User: The target is a thiol-disulfide isomerase from Tsukamurella: MAVITLLTREGCGMCARAHDELTALRAEVPFDYEQVDVDAPGNTELRGEYGDMLPVVLLDGSTHSYWEVDVRRLRADLAT

The starting nanobody is: EVQLVESGGGLVQAGGSLRLSCVASGISSLSYVMAWYRQPPGNERDWVATILGDRTFYADSVKGRFTVSRDNAKNTLYLQMNSLEPEDTATYYCWDTAREIWGQGTLVTVSS

Predicted complex (target, then binder):
């Protein structure tokens, strides 16, 4: 089963919208879903790499989109 | 209660190898993104390695010597440490990025 990781930060409006979109998509297409707060104590490498581009969507560890969820492309990629 | 437990630490001669394990209990699986840190005596915790599925990333000081891996069937994260140097002496911790929990640590001592 594919794994979607949402890199996020508290107080980020675009991150909240991305979470809502992924939650809605998950009702249509099954995937494992995790959220990672880049500001958590052990996430400093992730914050350095991605912190200026949030939200970041990773599909099985690979960057799928920055600043948004590309819902149409993600749905297509999950179908294969 | 959720716990991460590291093991495999010990005393080893410079040039030697160790494999560390990190096992989760109280949860069904490790997060997809996991990391290793180490804390040398009297110093702060330093990032060592991160695994995101089949992609891996390493601090410059350990590249080519350390390999992070995981076995999802065993719910276990590994750190293979080769060509150990005295400067690798530290308590090693695993970190679950999504659950935001540290392991208890395992001490590695590398003697010259």
């Amino acid at each position: 089963m594919a794994v979607i990781t949402l890199l996020t930060r508290e107080g980020c409006g675009m991150c909240a919208r991305a979470h809502d979109e992924l939650t809605a998509l998950r009702a249509e297409v099954p995937f494992d879903y995790e959220q990672v707060d880049v500001d958590a104590p052990g996430n400093t490498e992730l914050r350095g790499e991605y912190g200026d581009m949030l939200p970041v969507v990773l599909l099985d560890g690979s960057t799928h989109s920055y600043w948004e969820v590309d819902v149409r492309r993600l749905r297509a990629d999950l179908a294969t | 209660e959720v716990q991460l437990v590291e093991s495999g630490g010990g005393l080893v001669q410079a040039g030697g190898s160790l494999r560390l394990s990190c096992v989760a209990s109280g949860i069904s699986s490790l997060s997809y993104v996991m990391a290793w840190y180490r804390q040398p005596p009297g110093n702060e915790r330093d990032w060592v390695a991160t695994i995101l599925g089949d992609r891996t990333f390493y601090a410059d000081s350990v590249k080519g010597r350390f390999t992070v891996s995981r076995d999802n069937a065993k719910n276990t994260l590994y750190l293979q440490m080769n060509s150990l140097e005295p400067e690798d002496t530290a308590t090693y911790y695993c970190w679950d990025t999504a659950r935001e929990i540290w392991g208890q640590g395992t001490l590695v001592t590398v003697s010259s």

How does it sit?

Expert: Every structure and outcome here is computed, with no binding measurements behind it. Numbering is sequential along each chain, not an antibody scheme.

The binder's CDR3 residues Trp95 and Thr97, with framework Tyr37 and Trp102, gather around the target's Gly42–Asn43 loop. Tyr32 in CDR1 contacts target Val3, Glu34 and Asp60, while Arg55 in CDR2 reaches target Gly61.

User: Would T97Y make a stronger or weaker binder?

Expert: Much weaker, by prediction. Thr97 rests against target Val36, Asn43 and Leu46, and its backbone hydrogen-bonds to Asn43. Tyrosine yields no reliable binding arrangement, perhaps because its ring cannot fit.

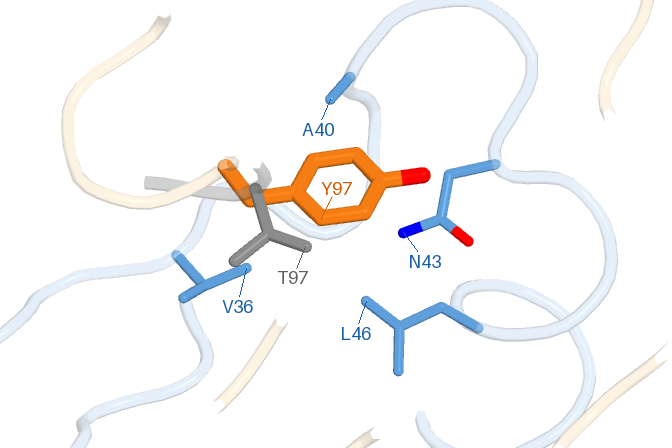
T97Y, with the old side chain gray, the new one orange, and target Val36, Ala40, Asn43 and Leu46 blue. Only one of the repeated predictions is pictured each time, with dashes for its possible hydrogen bonds; the text goes by what most predictions agree on, which may be fewer bonds.

User: Does A98K, next door, weaken or strengthen binding?

Expert: It greatly weakens predicted binding. Ala98 lies against target Glu34. Lysine might seem a natural partner for that acid, but the complex becomes too uncertain to interpret.

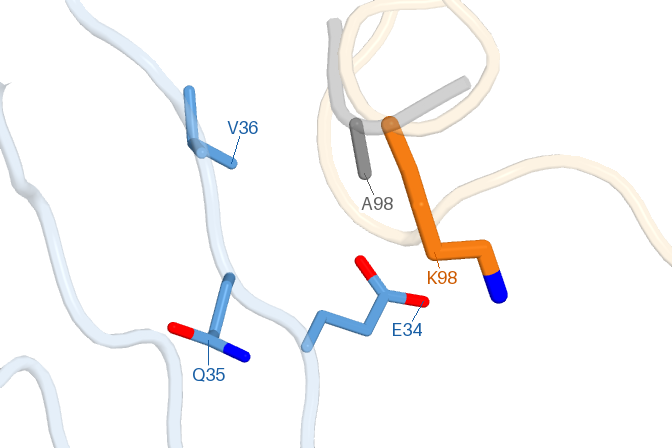
A98K beside target Glu34, Gln35 and Val36.

User: How would you describe the impact of T50S in CDR2?

Expert: Strongly negative, the predictions say. Thr50 only grazes target Glu45, and serine makes no lasting contact. That small difference doesn't explain the drop.

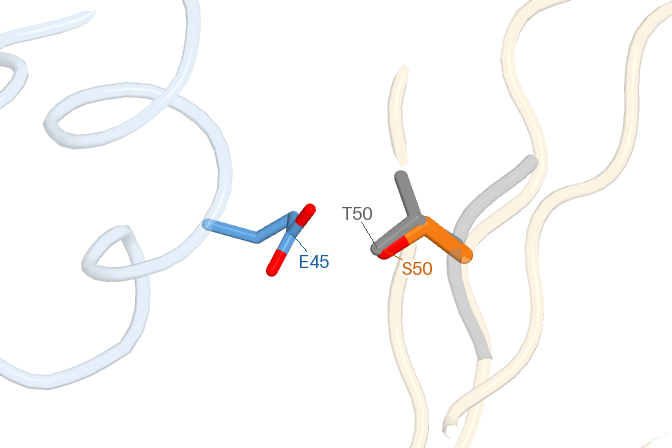
T50S beside target Glu45.

User: Would you call W95H stronger or weaker?

Expert: Neither; predicted binding is comparable, and the parent sequence, the best so far, stays. Trp95 touches and hydrogen-bonds to target Gly42 and Asn43, whereas histidine holds neither. The binder shifts and loses hydrogen bonds elsewhere, but new packing against target Val36, Tyr50 and Gly61 may compensate.

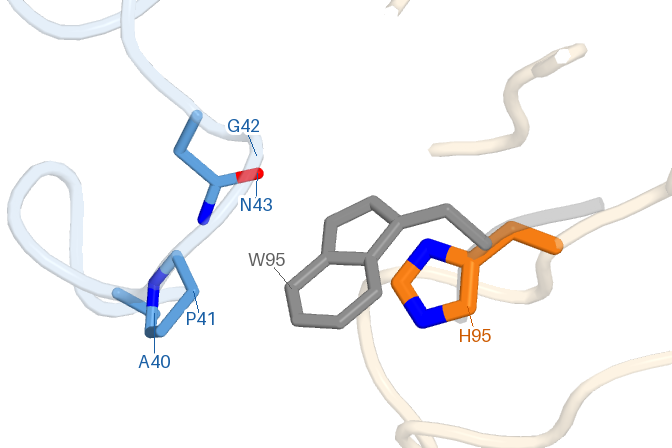
W95H beside target Ala40, Pro41, Gly42 and Asn43.

User: Does T97I weaken or strengthen binding?

Expert: It weakens modelled binding. Isoleucine keeps threonine's contact with target Val36 but loses Leu46 and Asn43, including the backbone hydrogen bond. The binder shifts, possibly to accommodate the larger branched side chain.

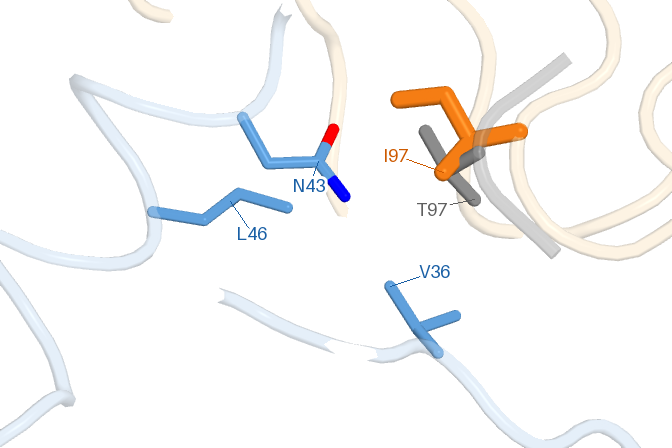
T97I beside target Val36, Asn43 and Leu46.

User: What is the impact of T97V?

Expert: It is predicted to be strongly negative, with no dependable placement on the target. Valine has nearly threonine's shape, with a methyl replacing the hydroxyl, so polarity near target Asn43 may matter.

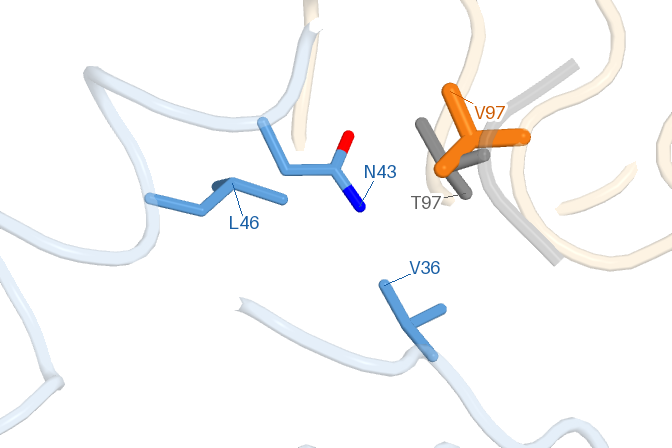
T97V beside target Val36, Asn43 and Leu46.

User: Would S31E in CDR1 give a stronger or weaker binder?

Expert: Weaker, as modelled. Ser31 just brushes target Glu34, while glutamate presses against it, probably causing repulsion between like charges. Packing grows elsewhere, but binder Tyr37 and Arg55 lose hydrogen bonds to target Thr44 and Gly61.

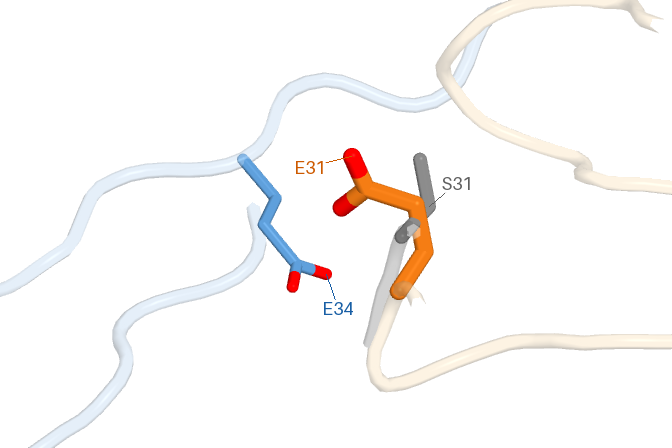
S31E beside target Glu34.

User: Does A98N strengthen binding or weaken it?

Expert: It sharply weakens computed binding. Asparagine keeps alanine's contact with target Glu34 and adds a hydrogen bond to the backbone of target Gln35, so the contacts leave this loss unexplained.

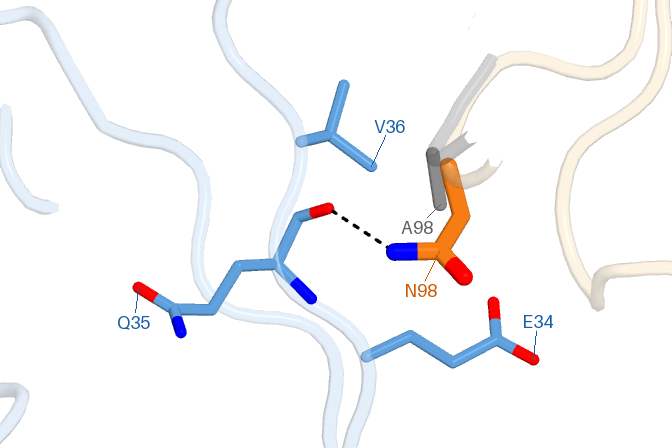
A98N beside target Glu34, Gln35 and Val36.

User: What impact does Y32L have?

Expert: A negligible one is expected. Leucine preserves the packing against target Val3 and Asp60 and the backbone hydrogen bond to Glu34. Tyrosine's hydrogen bond to the Asp60 backbone disappears and seems dispensable.

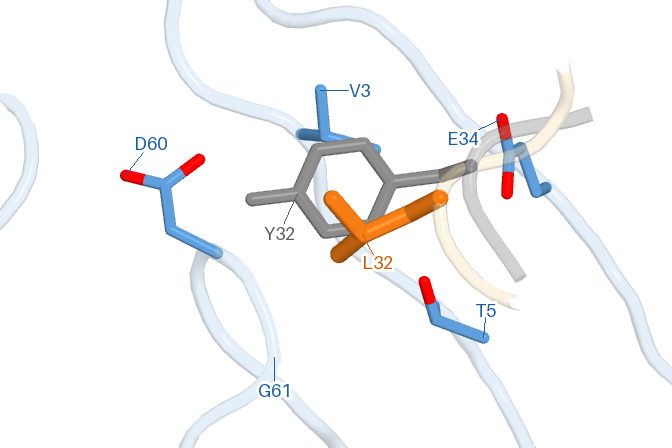
Y32L beside target Val3, Thr5, Glu34, Asp60 and Gly61.

User: Is the CDR1 variant V33K stronger or weaker?

Expert: Far weaker, by prediction. Val33 lightly touches target Thr5, Glu34 and Leu46. With lysine, no convincing complex emerges; a long, charged side chain may suit this partly nonpolar spot poorly.

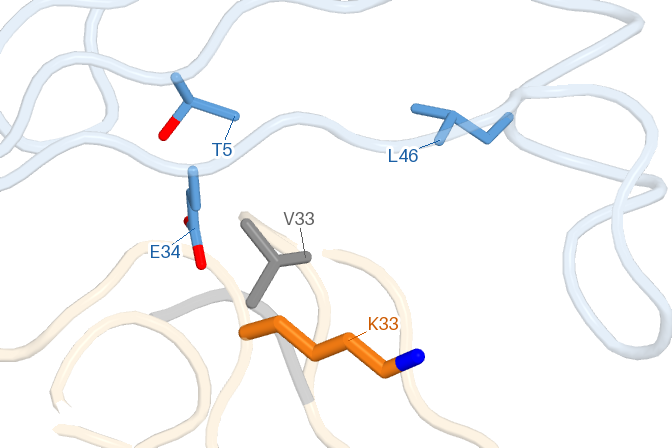
V33K beside target Thr5, Glu34 and Leu46.

User: Does A98I weaken or strengthen binding?

Expert: It weakens predicted binding severely and leaves the binder's placement unresolved. Isoleucine branches close to the backbone, which may be awkward where alanine meets target Glu34.

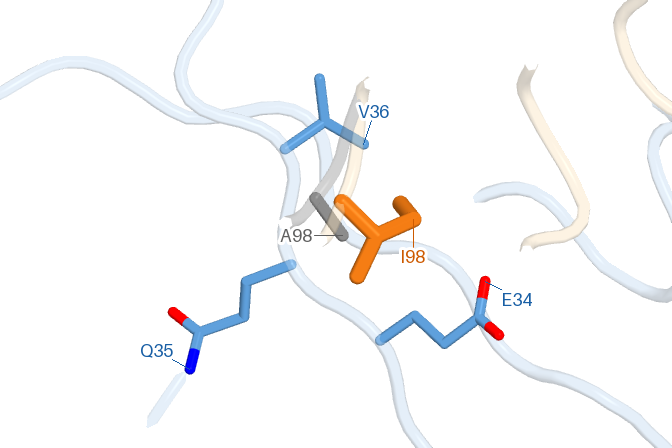
A98I beside target Glu34, Gln35 and Val36.

User: How would you describe the effect of T97L?

Expert: Negligible, as computed, so the parent sequence is still the original. Leucine loses target Val36 but keeps Leu46 and the backbone hydrogen bond to Asn43, while contacts elsewhere are traded. The hydroxyl is therefore not essential. Leucine branches farther out than valine or isoleucine, which may be why it is tolerated.

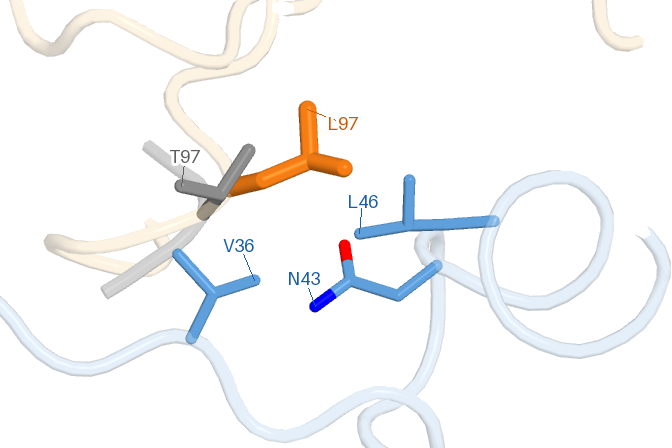
T97L beside target Val36, Asn43 and Leu46.

User: Would T97S bind more strongly or more weakly?

Expert: More strongly, by prediction, and it becomes the parent sequence. Serine gives up threonine's packing but keeps the backbone hydrogen bond to target Asn43 and adds one from its side chain. Losing the methyl may free the hydroxyl to orient better. Elsewhere, binder Val33 meets target Leu46, binder Arg55 switches its hydrogen bond from target Gly61 to Tyr50, and binder Tyr32 loses its bond to target Asp60.

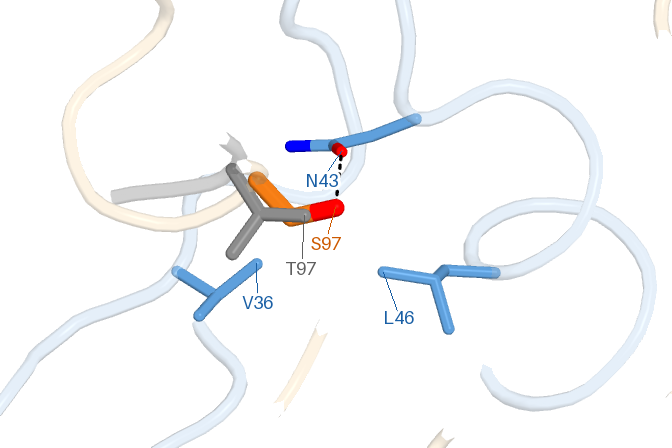
T97S beside target Val36, Asn43 and Leu46.

User: Does adding Y32S weaken or strengthen binding?

Expert: It strengthens modelled binding and is carried forward. The ring's packing against target Val3, Asp60 and Gly61 goes, but serine hydrogen-bonds to target Glu34 through its hydroxyl as well as the existing backbone link. A small donor seems to suit that acid.

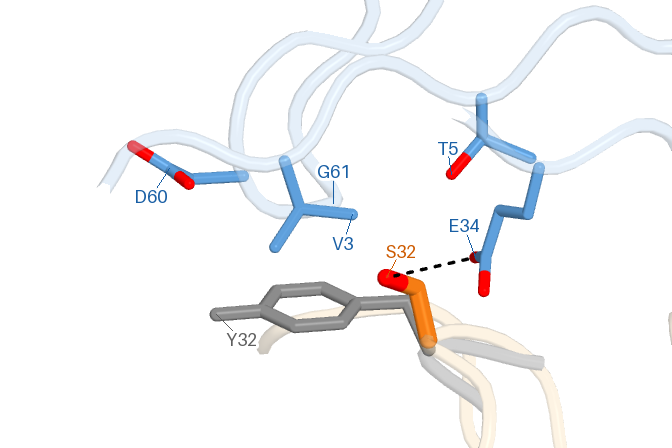
Y32S beside target Val3, Thr5, Glu34, Asp60 and Gly61.

User: What is the impact of S97W on this parent sequence?

Expert: Strongly negative, the predictions say. Serine hydrogen-bonds to target Asn43, whereas tryptophan gives no trustworthy arrangement. As with tyrosine, a bulky ring probably crowds the site.

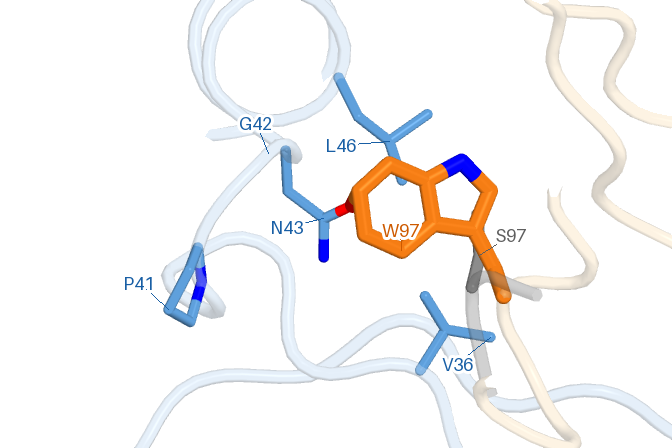
S97W beside target Val36, Pro41, Gly42, Asn43 and Leu46.

User: Would you call A98Y stronger or weaker?

Expert: Neither; expected binding is similar, so alanine stays. Tyrosine retains contact with target Glu34 and extends to Gln35. Size alone thus seems not to explain the earlier losses here, although those variants had a different parent sequence.

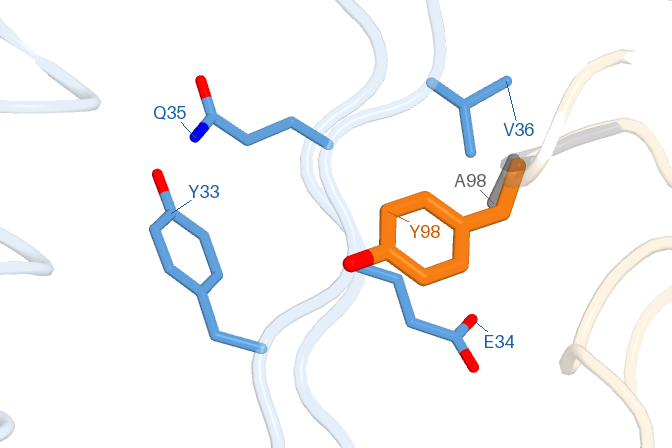
A98Y beside target Tyr33, Glu34, Gln35 and Val36.

User: Does E100D in CDR3 weaken or strengthen binding?

Expert: It greatly weakens predicted binding. Glu100 leans on target Ala40, despite the like charge of target Asp37 nearby. The shorter aspartate loses that contact, and binder Trp95 and Ser97 lose hydrogen bonds to the target's Gly42–Asn43 loop. Glutamate's reach may help position CDR3.

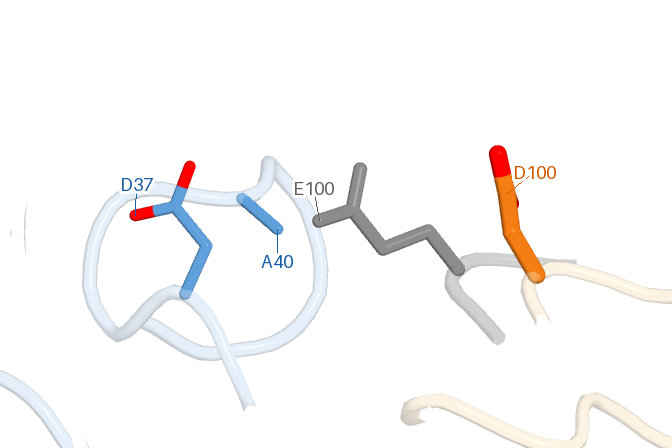
E100D beside target Asp37 and Ala40.

User: How would you describe the impact of W95P?

Expert: Strongly negative, as modelled, with no credible complex. Proline removes the ring that engages target Gly42 and Asn43. Since histidine is tolerated in the original design, proline's constraint on the backbone may be the greater problem.

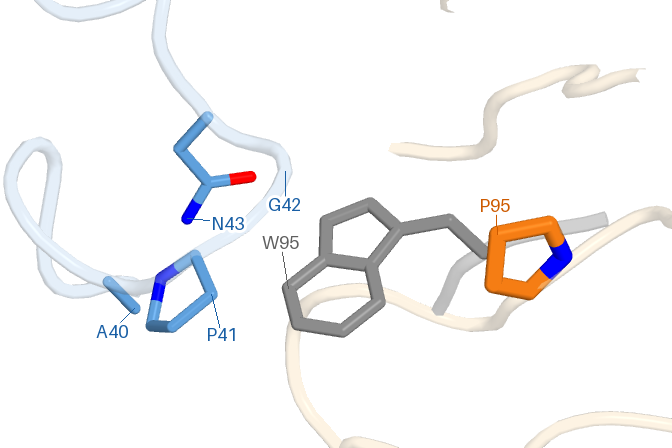
W95P beside target Ala40, Pro41, Gly42 and Asn43.

User: Would G53A in CDR2 make a stronger or weaker binder?

Expert: Stronger, by prediction, and the mutation is kept. Glycine scarcely reaches target Gly61, while alanine nestles against it and forms a backbone-to-backbone hydrogen bond. Binder Asp54 and Arg55 also gain contacts with target Ser62 and Glu49, respectively. Being less flexible, alanine may steady the loop.

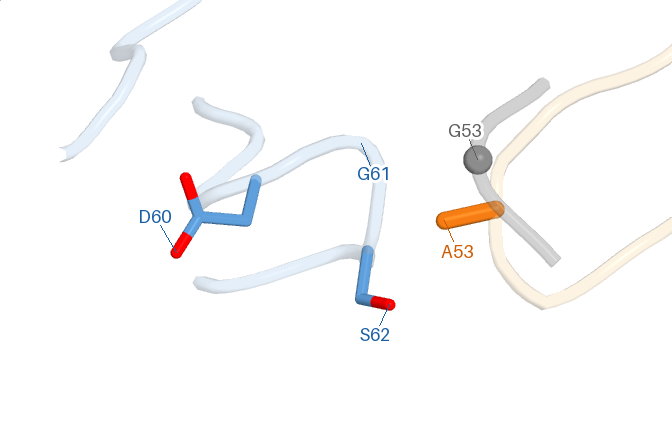
G53A beside target Asp60, Gly61 and Ser62.

User: Which design is best overall?

Expert: The one combining Y32S, G53A and T97S, predicted to bind far better than the start, with a confidently modelled interface: EVQLVESGGGLVQAGGSLRLSCVASGISSLSSVMAWYRQPPGNERDWVATILADRTFYADSVKGRFTVSRDNAKNTLYLQMNSLEPEDTATYYCWDSAREIWGQGTLVTVSS

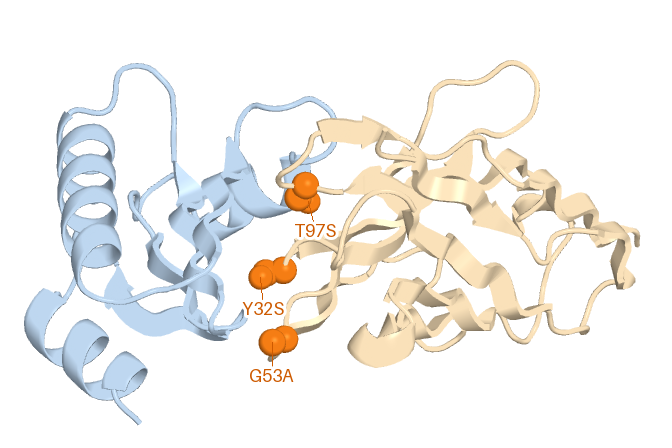
The final complex, with the target pale blue, the binder pale orange and the changed side chains as orange spheres.

User: What does this target want from a binder?

Expert: The predictions favor small residues that make well-placed hydrogen bonds: binder Ser97 to target Asn43, binder Ser32 to target Glu34 and Thr5, and the backbone of binder Ala53 to target Gly61.

Around them, the binder's aromatic Tyr37, Trp95 and Trp102 cover the target's Gly42 loop. The binder's Trp47, Leu52 and Phe57 lie along the target helix spanning Glu45 to Tyr50, where binder Arg55 forms a salt bridge with target Glu49. Of these supporting residues, only Trp95 is probed by mutation.

In the binder, the predictions also favor keeping Thr50, Glu100 and Ala98, though tyrosine is tolerated at 98. They argue against aromatic rings, valine or isoleucine at 97; lysine, asparagine or isoleucine at 98; proline at 95; lysine at 33; and glutamate at 31, facing the target's Glu34.